# Varying a nanobody against a helix-turn-helix domain protein

The target was a helix-turn-helix domain protein from Bacteroidota: MERIENNSDYYIALSKIESFIARGFDNLSVKETKELETLSLLVEQFETDKYPMPMQASITDVLQNIMHEKKMNKSQLSAFLEIPNSTLSSILNGKKKINMGIAKKLHSKLHIDGNLILETV

The starting binder was a 125-residue nanobody: QVQLVESGGGLVQAGGSLRLSCAASGFTSGIKFVAWFRRAPGKEREFVAAINLRTGTTYYADSVKGRFTISRDHAKNTVSLQMNSLRPEDTAVYYCAAITGSRRGDSGSEPDSYWGQGTRVTVSA

A model of the two together, with the target as the first chain:
């Protein structure tokens, strides 16, 4: 499949993606792995065009969700991260970029994905 | 350095529920898909569910449709499998697997697959 032009093409692509995944990632040939990648990109593009992008997660959104899930206020989170409360507040308000020291603490203590952290430094 | 760690397995009675989690760490390339597989004693590995991490699109084996739900949690960098209406036939070791996207260029970058250690689920009659 070279293009997805309609819903029929889309559901055919989804079915083929499912069949590759169901076989197991380690059981795909090089050709099949490339085909899985190509189909997934076509599906992603069709979905983006038809269903506009949902809210983009940011480091601020991640931190607010952590506070909500763990029932922590800012003071408790700053203490856990071993950073000043004012520093955390500035990060949450978008007034301060995260430096490498803070980035290491977010990764090591909260297990936040390093790629997400690097996008915000 | 790349790790997938499953958790949430255990013993449950038929009709019960369990929630499995797959925690991912150490990834420098973007994960494209996360999938759950299972292996019952003496049987071949069976696909259960998968999610496209970029778009949230989900895939399910027919045997689990309507009973299991795969989802992601951006805050925890985890993928979960909510298993409802469990049956003795669901008894297995459940494995989390991931595949990365290939890096573009002529460097010979290939997508890589990764597997967790597994978490045991036992469903008693």
């Amino acid at each position: 499949m070279e293009r997805i032009e309609n819903n029929s093409d889309y559901y055919i692509a989804l079915s083929k993606i499912e069949s590759f995944i169901a076989r197991g990632f380690d059981n795909l040939s090089v050709k099949e792995t490339k085909e899985l990648e190509t189909l997934s990109l076509l599906v992603e593009q069709f979905e983006t065009d038809k269903y506009p992008m949902p809210m983009q997660a940011s480091i601020t959104d991640v931190l607010q969700n952590i506070m909500h899930e763990k029932k922590m206020n800012k003071s408790q989170l700053s203490a856990f991260l071993e950073i000043p409360n004012s520093t955390l507040s500035s990060i949450l308000n978008g007034k301060k970029k995260i430096n490498m020291g803070i980035a290491k603490k977010l990764h090591s203590k909260l297990h936040i994905d390093g790629n997400l952290i690097l996008e915000t430094v | 350095q790349v790790q997938l760690v499953e958790s949430g397995g255990g013993l449950v009675q038929a009709g019960g529920s369990l929630r499995l989690s797959c925690a991912a760490s150490g990834f420098t390339s973007g994960i494209k898909f996360v999938a759950w597989f299972r292996r019952a004693p003496g049987k071949e590995r069976e696909f259960v569910a998968a999610i496209n991490l970029r778009t949230g699109t989900t895939y399910y084996a027919d045997s689990v449709k309507g009973r299991f739900t795969i989802s992601r949690d951006h805050a925890k960098n985890t993928v979960s499998l909510q298993m409802n209406s469990l049956r003795p036939e669901d008894t297995a070791v459940y494995y989390c697997a991931a595949i990365t996207g290939s890096r573009r260029g002529d460097s010979g970058s290939e997508p890589d697959s990764y597997w967790g250690q597994g978490t045991r689920v036992t469903v008693s009659a």

The site was largely helical. The target's Leu14, Ile17, Ile21, Leu36 and loop residue Phe25 formed a hydrophobic patch, flanked by its acidic Asp26, Glu37, Glu44 and Glu47. The nanobody met this surface with all three CDR loops and part of its framework. Numbering runs sequentially along each chain, without an antibody scheme.

Nothing was measured in a lab: every structure and outcome here was computed. Each round changed the incumbent, the best design up to that point, and was judged against it.

## Round 1: Positions 59 and 99

Changing the binder's Tyr59 to Phe and Ile99 to Leu had a favorable effect on predicted binding, and both were kept. In CDR2, Phe59 touched the target's Leu14, Ile17, Glu18 and Ile21, just as tyrosine had. In CDR3, Leu99 retained target Phe25 and added Thr33 and Leu36. The pose shifted, and binder Lys32 lost its salt bridge to target Glu44. Better hydrophobic coverage may have outweighed that loss, though neither change was tested alone.

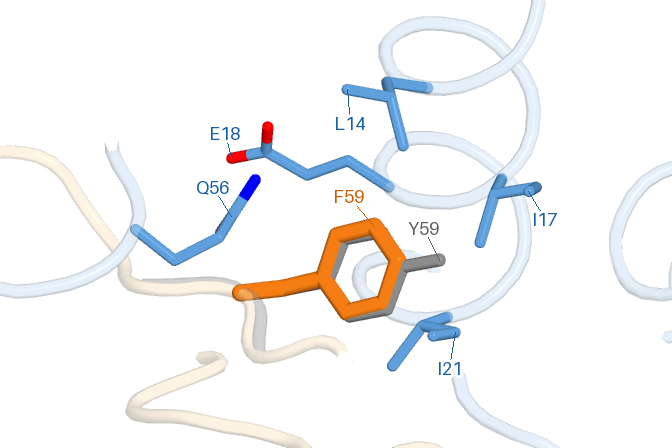
Tyr59 to Phe near target Leu14, Ile17, Glu18 and Ile21, overlaid in the new pose, with the old side chain gray, the new one orange and target residues blue. Here and below, any dashes link polar atoms that lie close in one sampled model; the description keeps to bonds found in a majority of the models.

## Round 2: Positions 54 and 98

As a result of changing Arg54 to Lys and Ala98 to Asp, predicted affinity fell sharply, so the incumbent stayed. Arg54 in CDR2 had lain against target Glu44 and formed a salt bridge with it, while Ala98 in CDR3 had only grazed target Phe25. The variant could not be placed reliably. Lysine may have been a poor substitute for arginine's broad charged group, or aspartate may have been costly beside the hydrophobic patch.

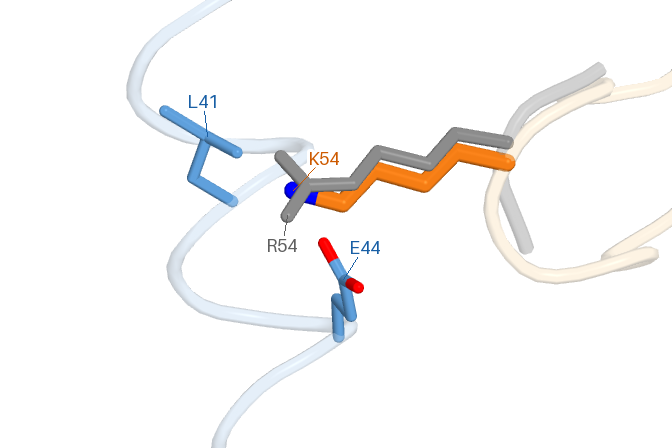
Arg54 to Lys, laid onto the earlier pose, with target Leu41 and Glu44.

## Round 3: Positions 33 and 58

Introducing Phe33 to Met and Thr58 to Tyr lowered the binder's predicted affinity, and neither was kept. Phe33 in CDR1 had nestled among the target's Ile17, Ile21, Phe25, Leu36 and Ser40, whereas Thr58 in CDR2 had no consistent contact. Loss of the rigid ring seemed the likelier cause, but there was no dependable pose to check.

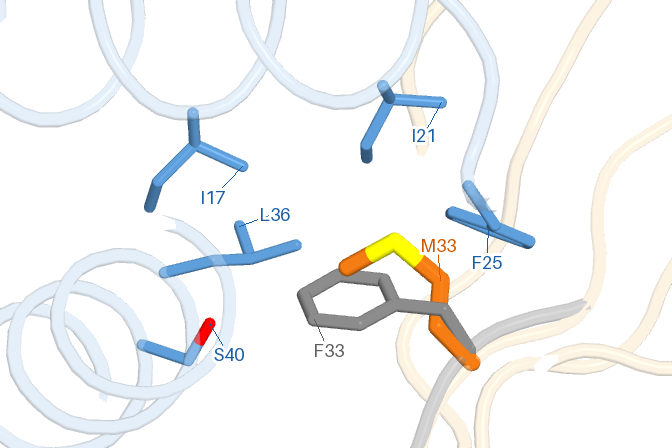
Phe33 to Met, laid onto the earlier pose, with target Ile17, Ile21, Phe25, Leu36 and Ser40.

## Round 4: Positions 55 and 59

The effect of Thr55 to Ile and Phe59 to Tyr on modelled binding was detrimental, and the incumbent stood. Both sat in CDR2, where Thr55 had rested on target Glu44 and Phe59 on the stretch from target Leu14 to Ile21. The new pose was uncertain. Removing a hydroxyl beside an acid and adding one beside hydrophobic residues could each have hurt.

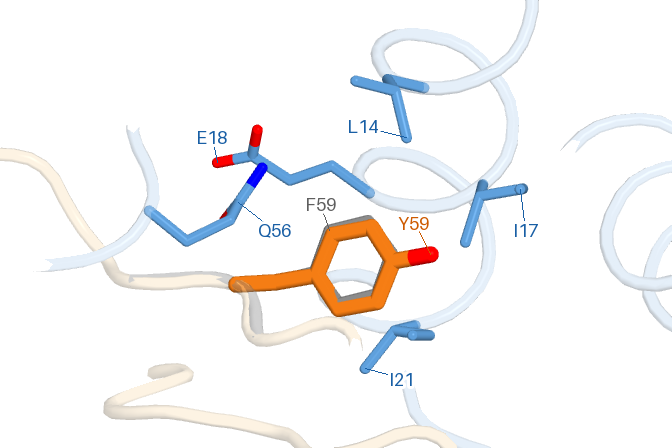
Phe59 to Tyr, laid onto the earlier pose, with target Leu14, Ile17, Glu18 and Ile21.

## Round 5: Positions 32 and 33

With Lys32 to Asp and Phe33 to Leu, both in CDR1, computed affinity decreased and the pair was dropped. Lys32 had no stable partner in the incumbent, while Phe33 sat in the middle of the hydrophobic patch. No trustworthy pose emerged. Leucine may have filled the ring's space incompletely, and aspartate may have been repelled by the target's nearby glutamates.

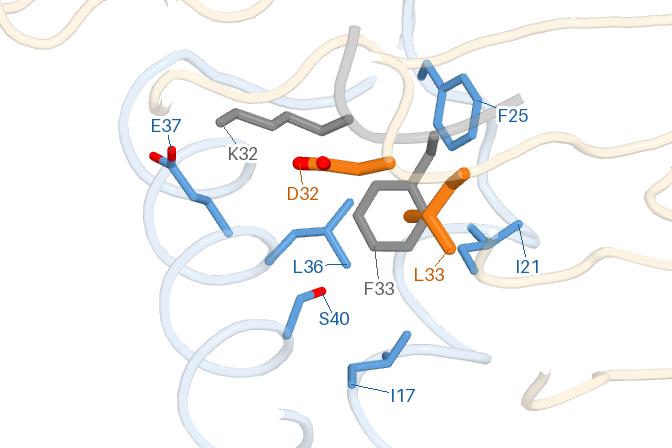
Phe33 to Leu and Lys32 to Asp, with target Ile17, Ile21, Phe25, Leu36, Glu37 and Ser40.

## Round 6: Positions 32 and 99

Introducing Lys32 to Arg and Leu99 to Lys raised predicted affinity greatly, giving a new incumbent. In a shifted pose, Arg32 formed salt bridges with the target's Glu37 and Glu44 and leaned on its Ser40, where Lys32 had held nothing steadily. Lys99 kept target Phe25 but gave up Thr33 and Leu36. The contacts suggested that arginine drove the gain, since its guanidinium group can span neighboring acids, but this round did not separate the changes.

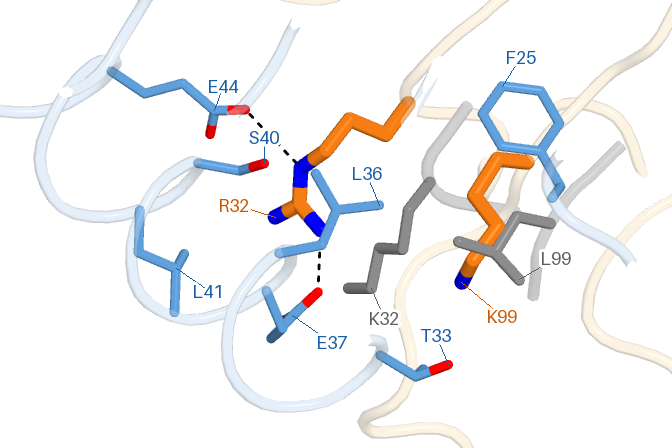
Leu99 to Lys and Lys32 to Arg, with target Phe25, Thr33, Leu36, Glu37, Ser40 and Glu44.

## Round 7: Positions 32 and 113

The predicted effect of Arg32 to Glu and Ser113 to Met on binding was severely detrimental, and both were discarded. Arg32 had bridged target Glu37 and Glu44, and Ser113 in CDR3 had touched target Phe25. The variant had no reliable placement. Reversing the charge probably turned attraction into repulsion, and the longer methionine may also have crowded Phe25.

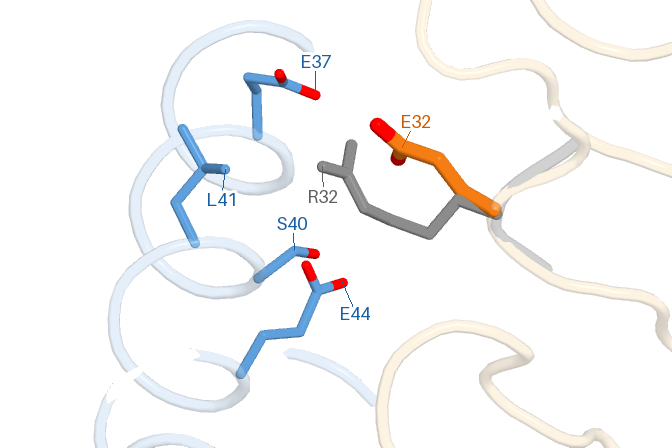
Arg32 to Glu, laid onto the earlier pose, with target Glu37, Ser40, Leu41 and Glu44.

## Round 8: Positions 59 and 113

As a result of Phe59 to Tyr and Ser113 to Thr, expected affinity dropped steeply, leaving the incumbent in place. Tyr59 still met the target's Leu14, Ile17, Glu18 and Ile21, and Thr113 still met its Phe25. The contacts did not explain why an added hydroxyl and an added methyl together cost so much.

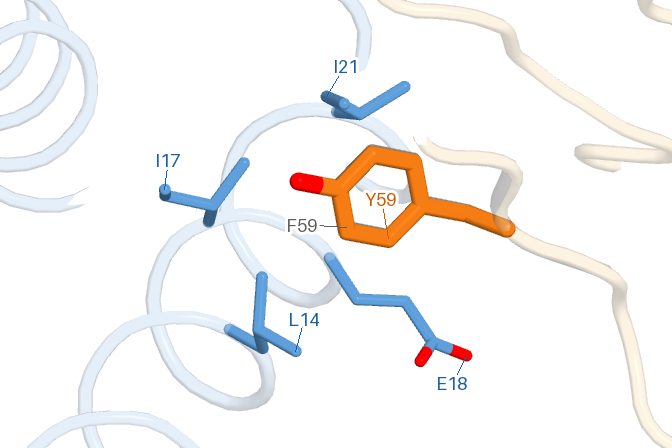
Phe59 to Tyr, overlaid in the new pose, with target Leu14, Ile17, Glu18 and Ile21.

## Round 9: Positions 52 and 104

Putting Asn52 to Leu and Arg104 to Ser into the binder raised its modelled affinity, and both were carried forward. In CDR2, position 52 traded a hydrogen bond to target Glu44 for packing against it, plausibly along the glutamate's nonpolar stem. Position 104 in CDR3 had no lasting contact in either form. As the pose moved, binder Arg32 reached target Leu41 and framework Phe37 reached target Ile21. The extra packing may explain the gain, though Ser104 could have helped indirectly.

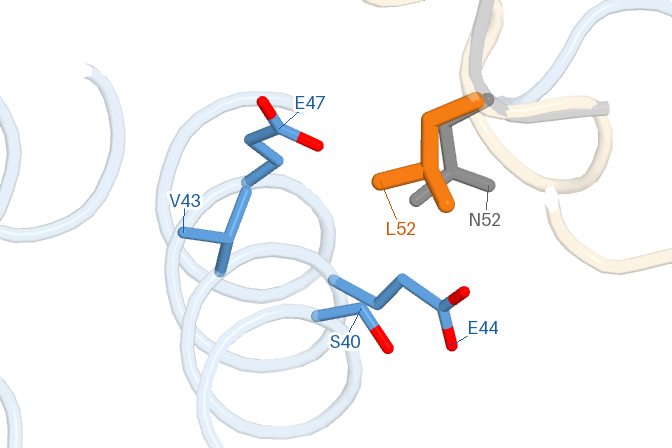
Asn52 to Leu, overlaid in the new pose, with target Ser40, Val43, Glu44 and Glu47.

## Round 10: Positions 33 and 101

Changing Phe33 to Val and Gly101 to Lys was detrimental to predicted binding, so neither stayed. Val33 kept the target's Ile21 and Phe25 but fell short of Ile17, Leu36 and Ser40. Lys101 in CDR3 only brushed target Glu37, as glycine had. The binder shifted, its Phe37 leaving target Ile21 and its Leu52 leaving target Glu44. Valine was probably too small for the patch, although losing a flexible glycine may also have mattered.

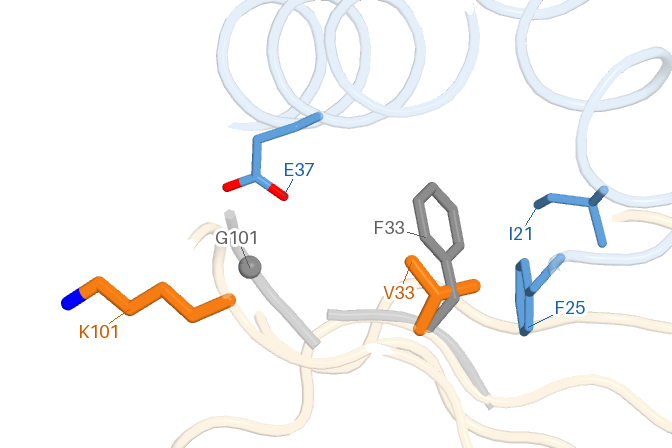
Phe33 to Val and Gly101 to Lys, overlaid in the new pose, with target Ile21, Phe25 and Glu37.

## Round 11: Position 99

As a result of Lys99 to Leu, computed affinity increased, and this variant became the incumbent. Leu99 held target Phe25 and regained Leu36. In the adjusted pose, binder Pro111 settled against target Thr33 and Glu37, while binder Phe59 lost target Ile21. Made alone, this change earned the credit, presumably because leucine suited its hydrophobic neighbors better than a charged side chain did. It also strengthened the case for Arg32 as the source of round 6's gain.

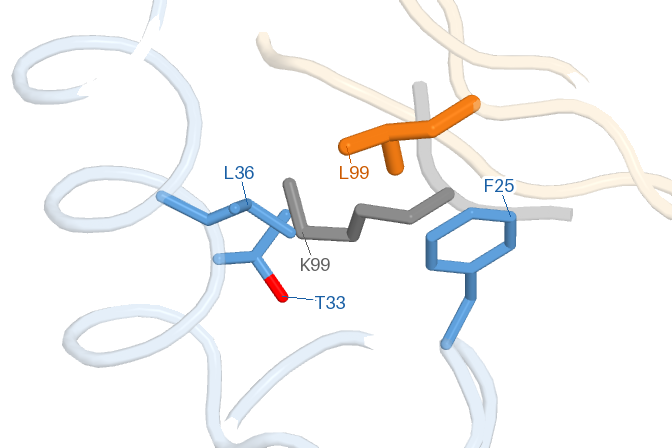
Lys99 to Leu, with target Phe25, Thr33 and Leu36.

## Round 12: Positions 30 and 59

Introducing Gly30 to Asp and Phe59 to Tyr lowered predicted affinity, and the incumbent remained. Position 30 in CDR1 had no regular partner before or after. Tyr59 kept the target's Leu14, Ile17 and Glu18, and binder Pro111 even gained target Lys34, so the contacts left the loss unexplained. Every return to Tyr59 had accompanied a decline, but always alongside another change.

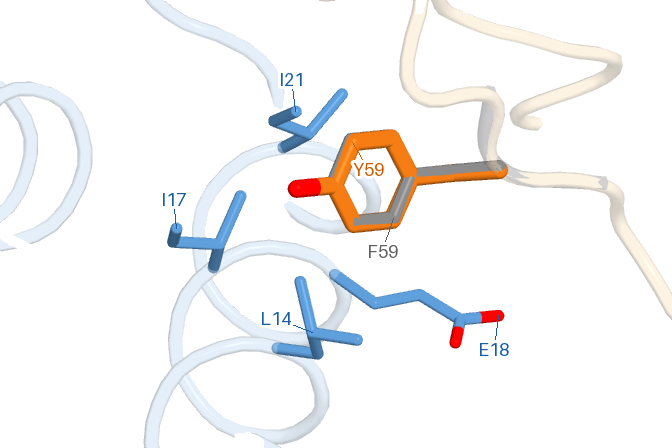
Phe59 to Tyr, with target Leu14, Ile17, Glu18 and Ile21.

## Round 13: Position 110

The effect of Glu110 to Tyr on modelled binding was about neutral, and it was not adopted. Either side chain at this CDR3 position lay against the target's Val30 and Lys34. Binder Ser102 gained a hydrogen bond to that lysine without evident benefit. The negative charge at 110 therefore seemed dispensable.

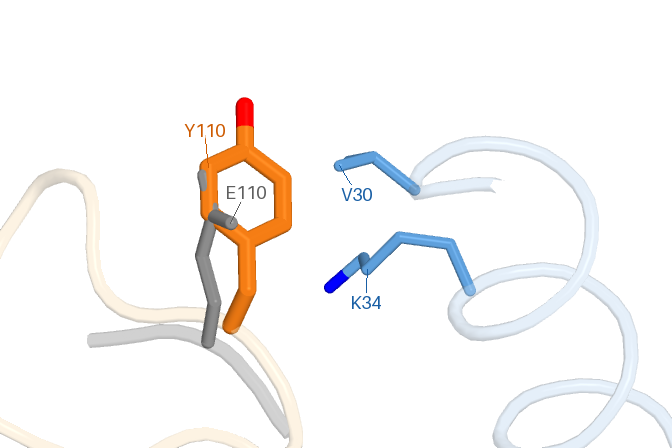
Glu110 to Tyr, overlaid in the new pose, with target Val30 and Lys34.

## Round 14: Positions 32 and 99

With Arg32 to Tyr and Leu99 to Trp, predicted affinity roughly held, and the incumbent was retained. Arg32 had engaged the target's Ser40, Leu41 and Glu44. Tyr32 lacked the Glu44 salt bridge, but hydrogen-bonded to target Glu37 and pressed against it, Ser40 and Leu41. Trp99 added target Thr33 and Glu37 to Phe25 and Leu36. The pose shifted, with binder Pro111 losing Thr33 and Glu37 and binder Phe37 gaining Phe25. These gains and losses may have cancelled.

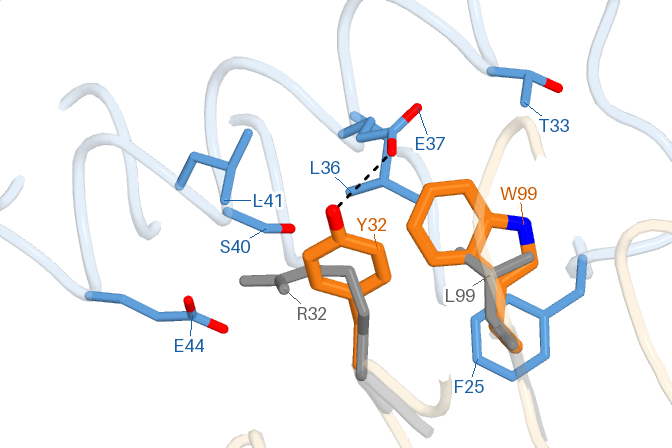
Arg32 to Tyr and Leu99 to Trp, overlaid in the new pose, with target Phe25, Thr33, Leu36, Glu37, Ser40, Leu41 and Glu44.

## Round 15: Positions 32 and 33

Introducing Arg32 to Asn and Phe33 to Asn cut expected affinity sharply, and both were rejected. Asn32 lost the target's Ser40, Leu41 and Glu44 and scarcely reached Glu37. Of the ring's former partners, Asn33 retained only target Phe25. The binder shifted and picked up other contacts, but its Phe37, Leu52 and Thr55 lost their interactions with target Ile21, Glu44 and Glu47, respectively. Short, neutral amides apparently could not replace a long cation and a hydrophobic ring.

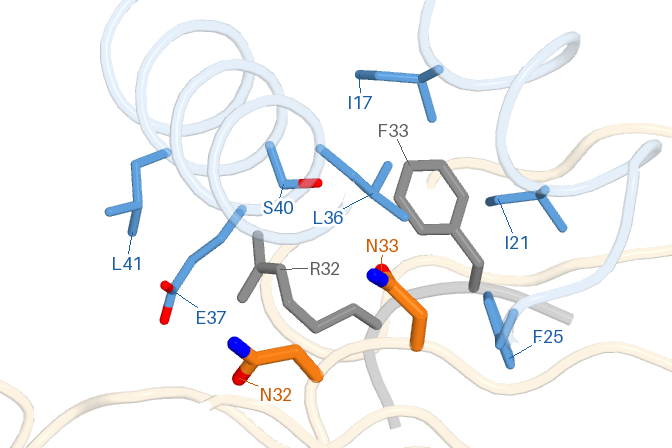
Phe33 to Asn and Arg32 to Asn, with target Ile17, Ile21, Phe25, Leu36, Glu37, Ser40 and Leu41.

## The final design

The best design overall came from round 11: QVQLVESGGGLVQAGGSLRLSCAASGFTSGIRFVAWFRRAPGKEREFVAAILLRTGTTFYADSVKGRFTISRDHAKNTVSLQMNSLRPEDTAVYYCAALTGSRSGDSGSEPDSYWGQGTRVTVSA

It carried Lys32 to Arg, Asn52 to Leu, Tyr59 to Phe, Ile99 to Leu and Arg104 to Ser. Its interface was modelled with confidence, and its predicted binding was far better than the start's.

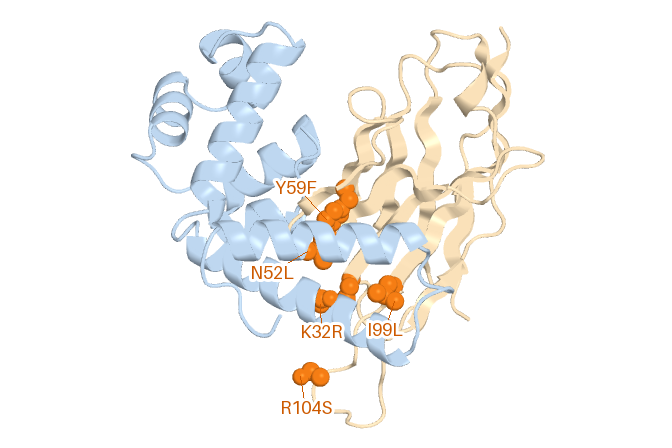
The whole final complex, with the target pale blue, the binder pale orange and side chains that differ from the start as orange spheres.

## What this target wants from a binder

The predictions favored hydrophobic cover for the target's patch around Ile21, Phe25 and Leu36. On the binder, that meant phenylalanine at 33, leucine over lysine at 99, and probably phenylalanine over tyrosine at 59. Only the preference at 99 was isolated.

Along the target's acidic edge, they favored arginine at binder position 32, though tyrosine was tolerated together with Trp99. The best design also surrounded target Glu44 with Leu52, Arg54 and Thr55, combining packing with a salt bridge, and kept a small Ser113 beside target Phe25.

The paired changes argued against smaller or non-aromatic residues at binder position 33, acids at 32 or 98, larger side chains at 113, and giving up Arg54. Overall, the predictions favored filling the hydrophobic patch and placing positive charge where it can reach the target's glutamates.